Nanobody substitutions against a DUF2237 protein

The target is a DUF2237 domain-containing protein from Halobacteriales: MTDEPDRNVYGTELRPCSAEPETGFLRDGHCRHLRRDPGRHEVCAVLTEEFLQFSKSQGNDLMTPQPELDFPGLEPGDRWCLCLPRWIEAREAGHAPRIVLEATHERVLDEIDPDTLREYEFDPRDESD

The starting binder is a nanobody (VHH) of 122 residues: QLQLVESGGGLVQPGGSLRLSCEASGFTFSEYDMGWYRQAPGKQRELVAFIDLDRHTVYADSVKGRFTISRDNAKNTVYLQMNSLRPEDTAIYYCATIYTEPPPGDAAKIYWGKGTPVTVSS

The predicted pose of the binder on its target:
Amino acid sequence: MTDEPDRNVYGTELRPCSAEPETGFLRDGHCRHLRRDPGRHEVCAVLTEEFLQFSKSQGNDLMTPQPELDFPGLEPGDRWCLCLPRWIEAREAGHAPRIVLEATHERVLDEIDPDTLREYEFDPRDESD
Amino acid sequence: QLQLVESGGGLVQPGGSLRLSCEASGFTFSEYDMGWYRQAPGKQRELVAFIDLDRHTVYADSVKGRFTISRDNAKNTVYLQMNSLRPEDTAIYYCATIYTEPPPGDAAKIYWGKGTPVTVSS
């Protein structure tokens, strides 16, 4: 009966990751947890050149557009709902991008310790000003 | 051959209702997640509603409370009941099936129907 709301790693309402590019498994801007999404597009990452090149070297080319798959091609600075295994792969190799925690799904905590996630928190405005 | 055929579109006055249907063939319907997307002229195609095998649904904020997606696996059909229609709902509505390859791919495969036009105008 009740559709449970998607929650972020803080346990609050999942915030949008990006509308432009429009990200998410459903292309609705949100890094939702969906049972039918084996890639677990649940990590809202702020992409870097370093990560994009690393991920490409591992067989995950996120830069080339694929219009037939509704994939726009990504650039440094874009926010994107990354596959959880790909973020983990990059972290293990020292190339992981920063994460927007309020837009990252709580289910990533099944695989990643909270202290580890906070180590990669992205701060768009520098909280210290 | 995978096919998705939408029907039920047309011209309707604001505040009216329409029920879209999408009949699927060429695959095992009960094994696939389904969605409705729409595209207005000059705009990106956008999600309207999604329904998975367990009937868990996701709706665009702009249609919550007005639109209802449902599926009838015995008839290989997904429906979109659209109530309280507004001029901004005017678009071509596409039935879609959504399938993703297992990791490491980031791409989902989306198979589109031909679309059915909906015009909400007085």

The site on the target consists mostly of loops. It offers hydrophobic side chains, including Phe25, Leu26, Leu62, Leu69 and Phe71, among charged ones such as Arg27, Arg35, Arg36, Asp70 and Arg86. Residues are numbered sequentially along each chain, without an antibody numbering scheme.

All structures and binding effects described here are computed rather than measured. Each design makes one substitution in the reference, meaning the best binder so far, and is compared with it.

Design 1. Problem: How would you describe the impact on binding of changing Ala108 to Thr in CDR3? Solution: Positive, according to the prediction. Alanine rests against the target's Phe25. Threonine keeps that contact and adds a hydrogen bond to the Phe25 backbone. Its hydroxyl probably accounts for the gain, supplying a polar partner while the side chain stays small enough to fit. This design becomes the reference.

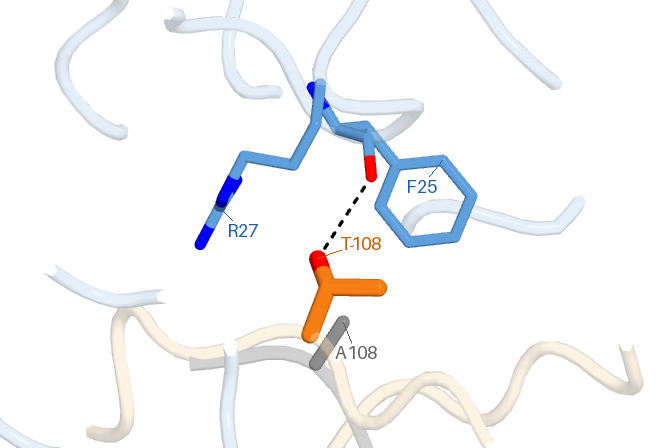
Ala108 to Thr near target Phe25 and Arg27, with the old side chain in gray, the new one in orange and target residues in blue. Each close-up shows one of several predicted models, with close polar atoms joined by dashes; the description keeps to bonds found in a majority of the models.

Design 2. Problem: True or false: Ile110 to Asp in CDR3 would boost the binder's affinity. Solution: False; predicted affinity falls steeply. Isoleucine lies against the target's Arg27, and the aspartate variant cannot be placed reliably. An acid might seem a natural partner for arginine, but arginine also has a hydrocarbon stem, and nonpolar packing may be what matters here. Ile110 stays.

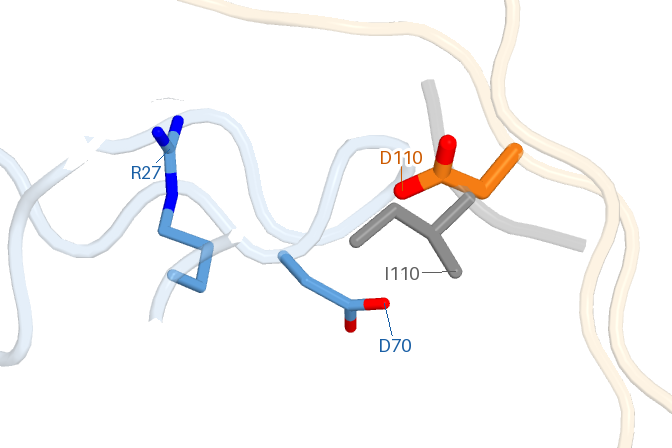
Ile110 to Asp, shown with target Arg27 and Asp70.

Design 3. Problem: What is the likely effect of Leu53 to Ile in CDR2? Solution: A gain in binding is expected. Both isomers sit against the target's Arg36, so the contacts do not explain the difference. Isoleucine branches closer to the backbone and may simply fit the space better. Ile53 is carried forward.

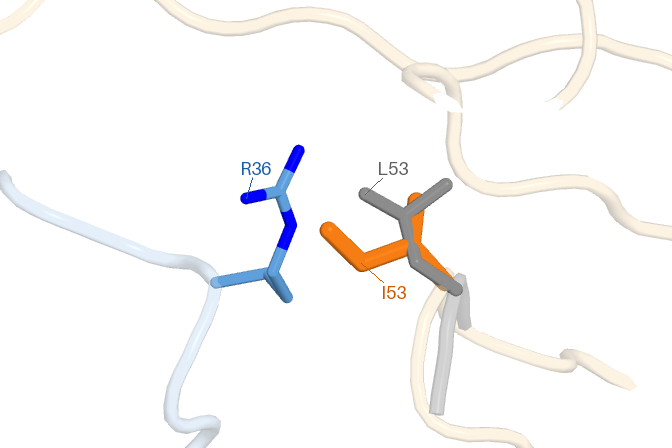
Leu53 to Ile beside target Arg36.

Design 4. Problem: Would Ile98 to Trp in CDR3 make the binder better? Solution: Probably not; its computed binding is far worse. Isoleucine makes a hydrophobic contact with the target's Phe25. With tryptophan, no trustworthy bound arrangement emerges, so there are no new contacts to inspect. The bulky indole ring may be too large for the space. The reference keeps Ile98.

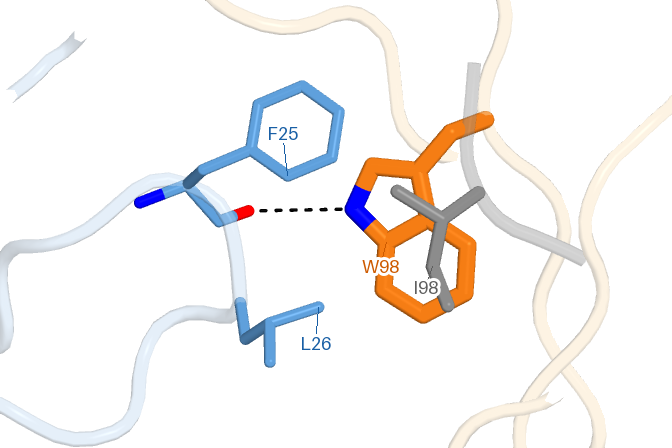
Ile98 to Trp, shown with target Phe25 and Leu26.

Design 5. Problem: Is the binder worse than the reference after Asp33 to Arg in CDR1? Solution: Yes, it is predicted to bind much worse. Aspartate both touches the target's Arg36 and forms a salt bridge with it. The variant's placement is uncertain, but exchanging an attractive charge pair for two neighbouring positive charges is a plausible cause. The substitution is dropped.

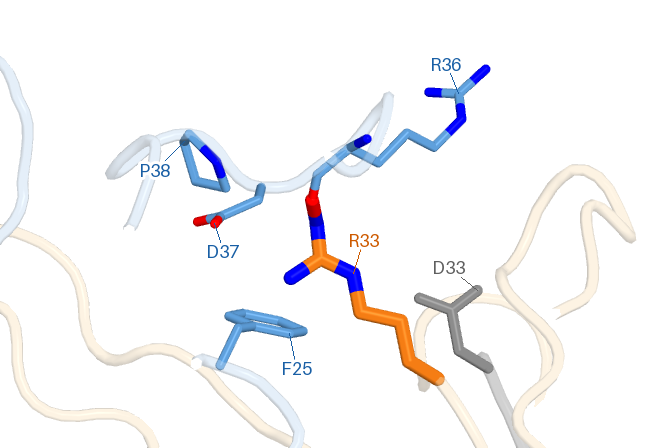
Asp33 to Arg, shown with target Phe25, Arg36, Asp37 and Pro38.

Design 6. Problem: How would you describe the impact of Asp33 to Tyr on binding? Solution: Strongly negative, as modelled. Again the complex is too uncertain to read. Tyrosine is neutral, so repulsion alone cannot explain both results at this position. Both replacements add bulk and remove the acid that pairs with the target's Arg36, and either change could be responsible. Asp33 remains.

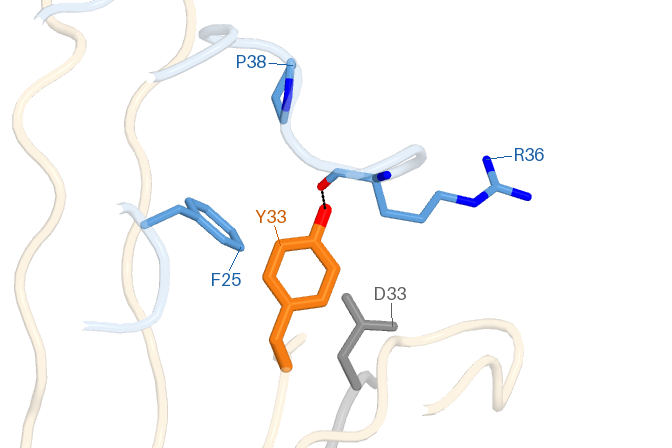
Asp33 to Tyr, shown with target Phe25, Arg36 and Pro38.

Design 7. Problem: True or false: Glu31 to Asp in CDR1 would raise affinity. Solution: False; computed affinity stays about level. Either acid only grazes the target's Arg36, which may be why side-chain length matters little. Elsewhere, the binder's Gln44 gains a hydrogen bond to the backbone of target Ala19, without evident benefit. The reference is unchanged.

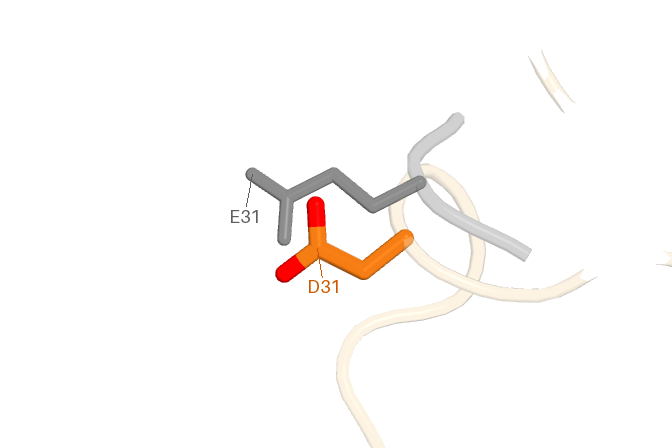
Glu31 to Asp, with no target residue near enough to be drawn.

Design 8. Problem: What is the likely effect of Asp54 to Thr in CDR2? Solution: A loss in binding is predicted. Aspartate forms a salt bridge with the target's Arg35, whereas threonine offers it only a hydrogen bond. The lost charge attraction probably outweighs both that bond and a new one between binder Asp106 and target Trp80. Asp54 is retained.

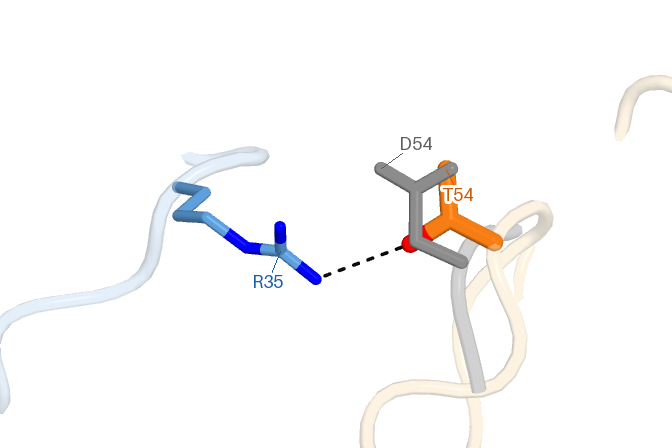
Asp54 to Thr beside target Arg35.

Design 9. Problem: Would Ile98 to Met in CDR3 improve the binder? Solution: Probably not; it looks worse in the prediction. Isoleucine's packing against the target's Phe25 gives way to a glancing contact with target Leu26. Methionine and tryptophan are both hydrophobic and both fare worse, suggesting that this position depends on isoleucine's compact, branched shape. Ile98 stays.

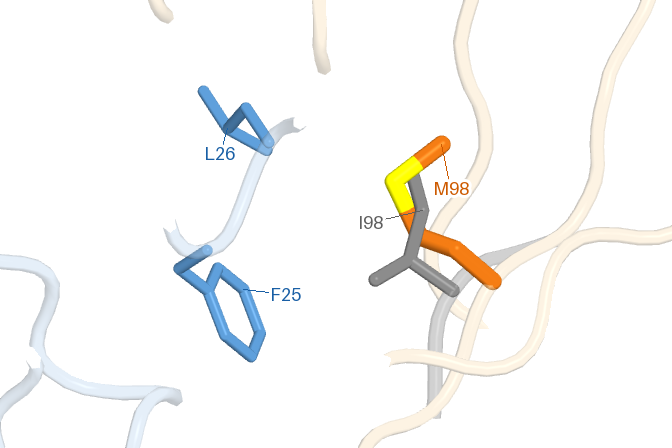
Ile98 to Met, shown with target Phe25 and Leu26.

Design 10. Problem: Is the binder worse than the reference after Asp106 to Glu in CDR3? Solution: No, it is expected to bind about the same. Asp106 touches the target's Cys83 and hydrogen-bonds through its own backbone to target His41. Glutamate gives up that bond, makes one to the Cys83 backbone, and lies against target Leu62 as well as Cys83. The exchange appears roughly even, and Asp106 is kept.

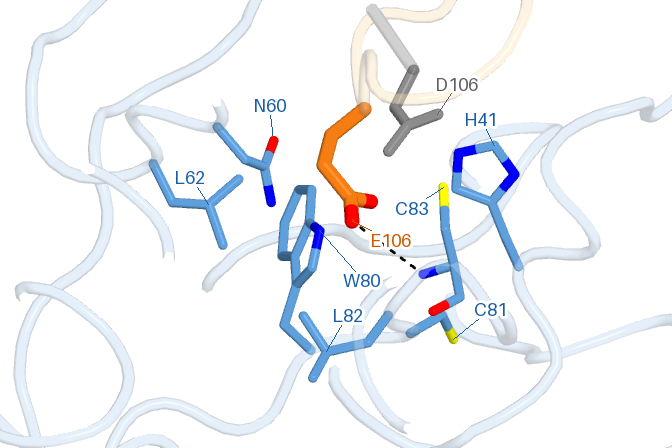
Asp106 to Glu among target residues including His41, Asn60, Leu62 and Cys83.

Design 11. Problem: How would you describe the impact of Ala107 to Ile in CDR3? Solution: Strongly positive for predicted binding. Alanine scarcely reaches the target's Leu69, while isoleucine settles against Leu62, Leu69 and Phe71. Covering this hydrophobic patch is the likeliest source of the gain. Nearby contacts shift too: binder Pro104 trades its backbone hydrogen bond to target Arg86 for packing against target Pro38 and Gly39, and the backbone of binder Gly105 gains a hydrogen bond to target His41. This design becomes the reference.

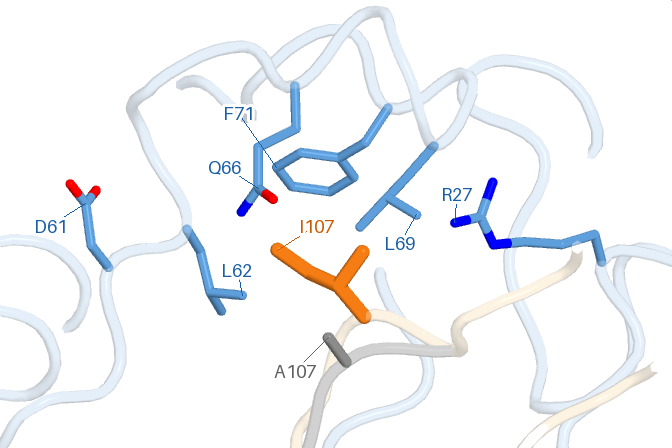
Ala107 to Ile among target residues including Leu62, Gln66, Leu69 and Phe71.

Design 12. Problem: True or false: Thr57 to Arg in CDR2 would boost affinity. Solution: False; modelled affinity hardly moves. Threonine brushes the target's Asp3, and arginine brushes its Met1. The position seems to lie at the rim of the interface, where the added charge finds no firm partner. Thr57 remains.

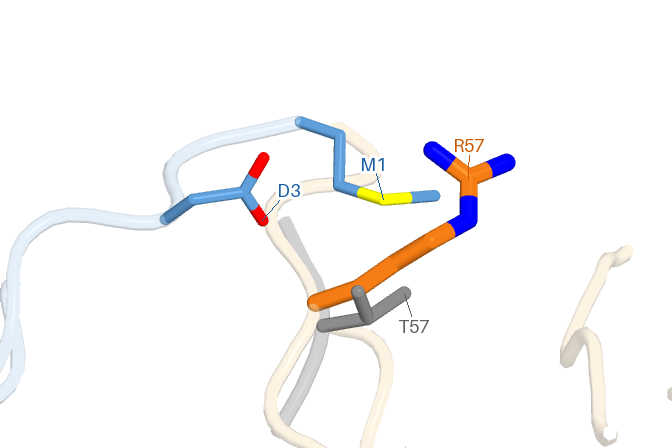
Thr57 to Arg, shown with target Met1 and Asp3.

Design 13. Problem: What is the likely effect of Ile110 to Gln in CDR3? Solution: Binding is expected to weaken. Isoleucine's packing against the target's Arg27 is replaced by faint contacts with Phe25, Leu26 and Arg27. Binder Pro104 also loses its packing against target Pro38 and Gly39. Together with the aspartate result, this suggests that position 110 prefers a nonpolar side chain to a polar one, charged or not. The substitution is dropped.

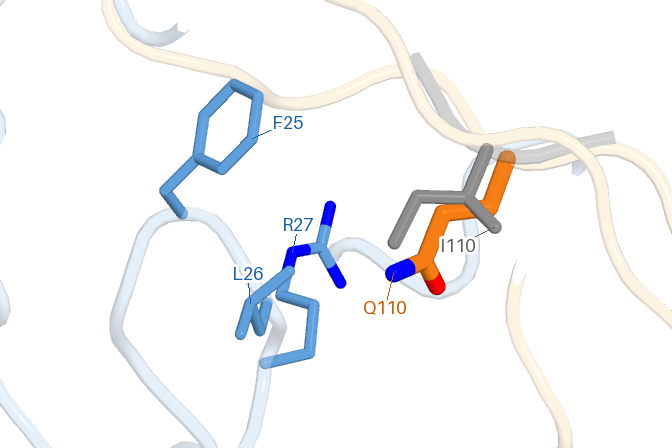
Ile110 to Gln, shown with target Phe25, Leu26 and Arg27.

Design 14. Problem: Would Pro104 to Gly in CDR3 make the binder better? Solution: Probably, yes; predicted binding improves. Proline rests on the target's Pro38 and Gly39, whereas glycine only skims Gly39. Binder Thr100 also loses its contact with Pro38. Meanwhile binder Asp106 gives up a hydrogen bond to target Asn60 and contact with target Leu62, and instead lies against target Arg86 in a salt bridge. Glycine's flexibility may let the loop reach this charge pair, repaying the lost contacts. Gly104 is carried forward.

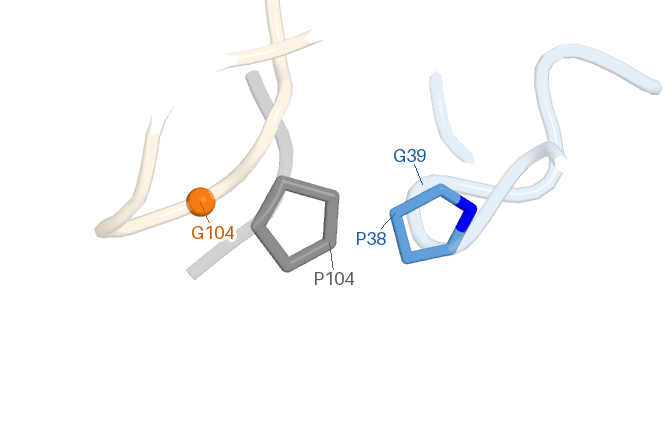
Pro104 to Gly beside target Pro38 and Gly39.

Design 15. Problem: Is the binder worse than the reference after Gly105 to Leu in CDR3? Solution: Yes, its computed binding is weaker. Glycine's backbone hydrogen-bonds to the target's His41, while leucine makes only marginal contact with His41, Asn60 and Cys83. Binder Asp106 loses its packing and salt bridge with target Arg86, instead bonding to target Asn60 and touching Leu62 and Leu82. Leucine probably disturbs a loop shape that glycine allows. Gly105 stays.

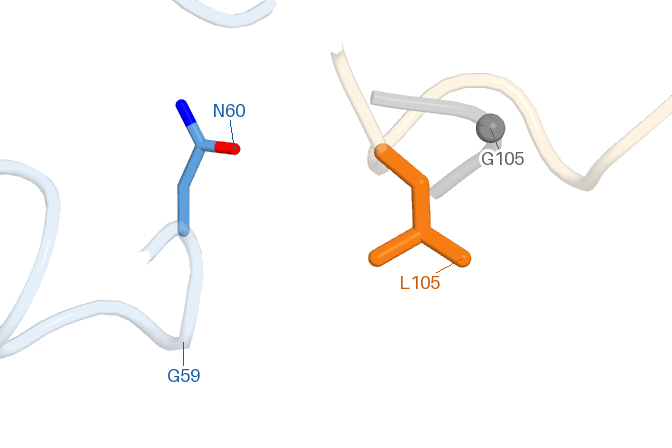
Gly105 to Leu, shown with target Gly59 and Asn60.

The best design overall is design 14, which combines Leu53 to Ile, Pro104 to Gly, Ala107 to Ile and Ala108 to Thr. It is predicted to bind far better than the start, and its interface is modelled with confidence.

Its sequence is: QLQLVESGGGLVQPGGSLRLSCEASGFTFSEYDMGWYRQAPGKQRELVAFIDIDRHTVYADSVKGRFTISRDNAKNTVYLQMNSLRPEDTAIYYCATIYTEPPGGDITKIYWGKGTPVTVSS

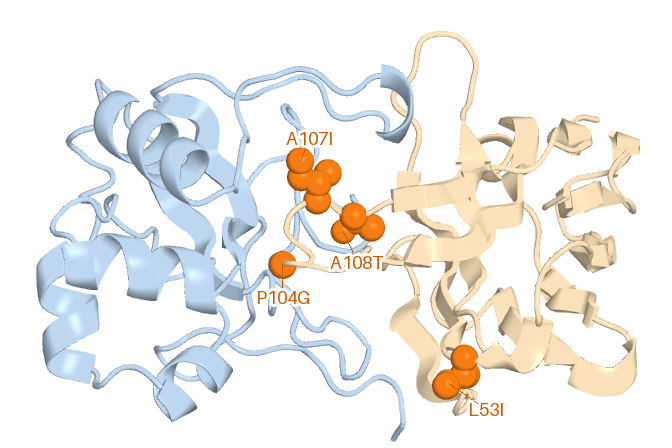
The whole final complex, with the target in pale blue, the binder in pale orange and the side chains that differ from the start as orange spheres.

Against this target, the predictions favor branched hydrophobic side chains in CDR3: Ile107 on the target's Leu62 and Phe71, Ile98 on its Phe25, and Ile110 along its Arg27. Binder position 108 suits a small hydroxyl-bearing residue that can bond to the Phe25 backbone. Binder Leu47, Phe50 and Val58 also gather around target Leu26, though their importance is untested.

The predictions also favor acids facing the target's other key arginines: binder Asp33 with Arg36, Asp54 with Arg35, and Asp106 with Arg86. Binder Ile53 adds packing against Arg36, and glycines at 104 and 105 appear to let Asp106 reach its partner. The changes to avoid in the binder are removing the acid at 33 or 54, putting a bulky or long, flexible side chain at 98, making 110 polar, and adding bulk at 105.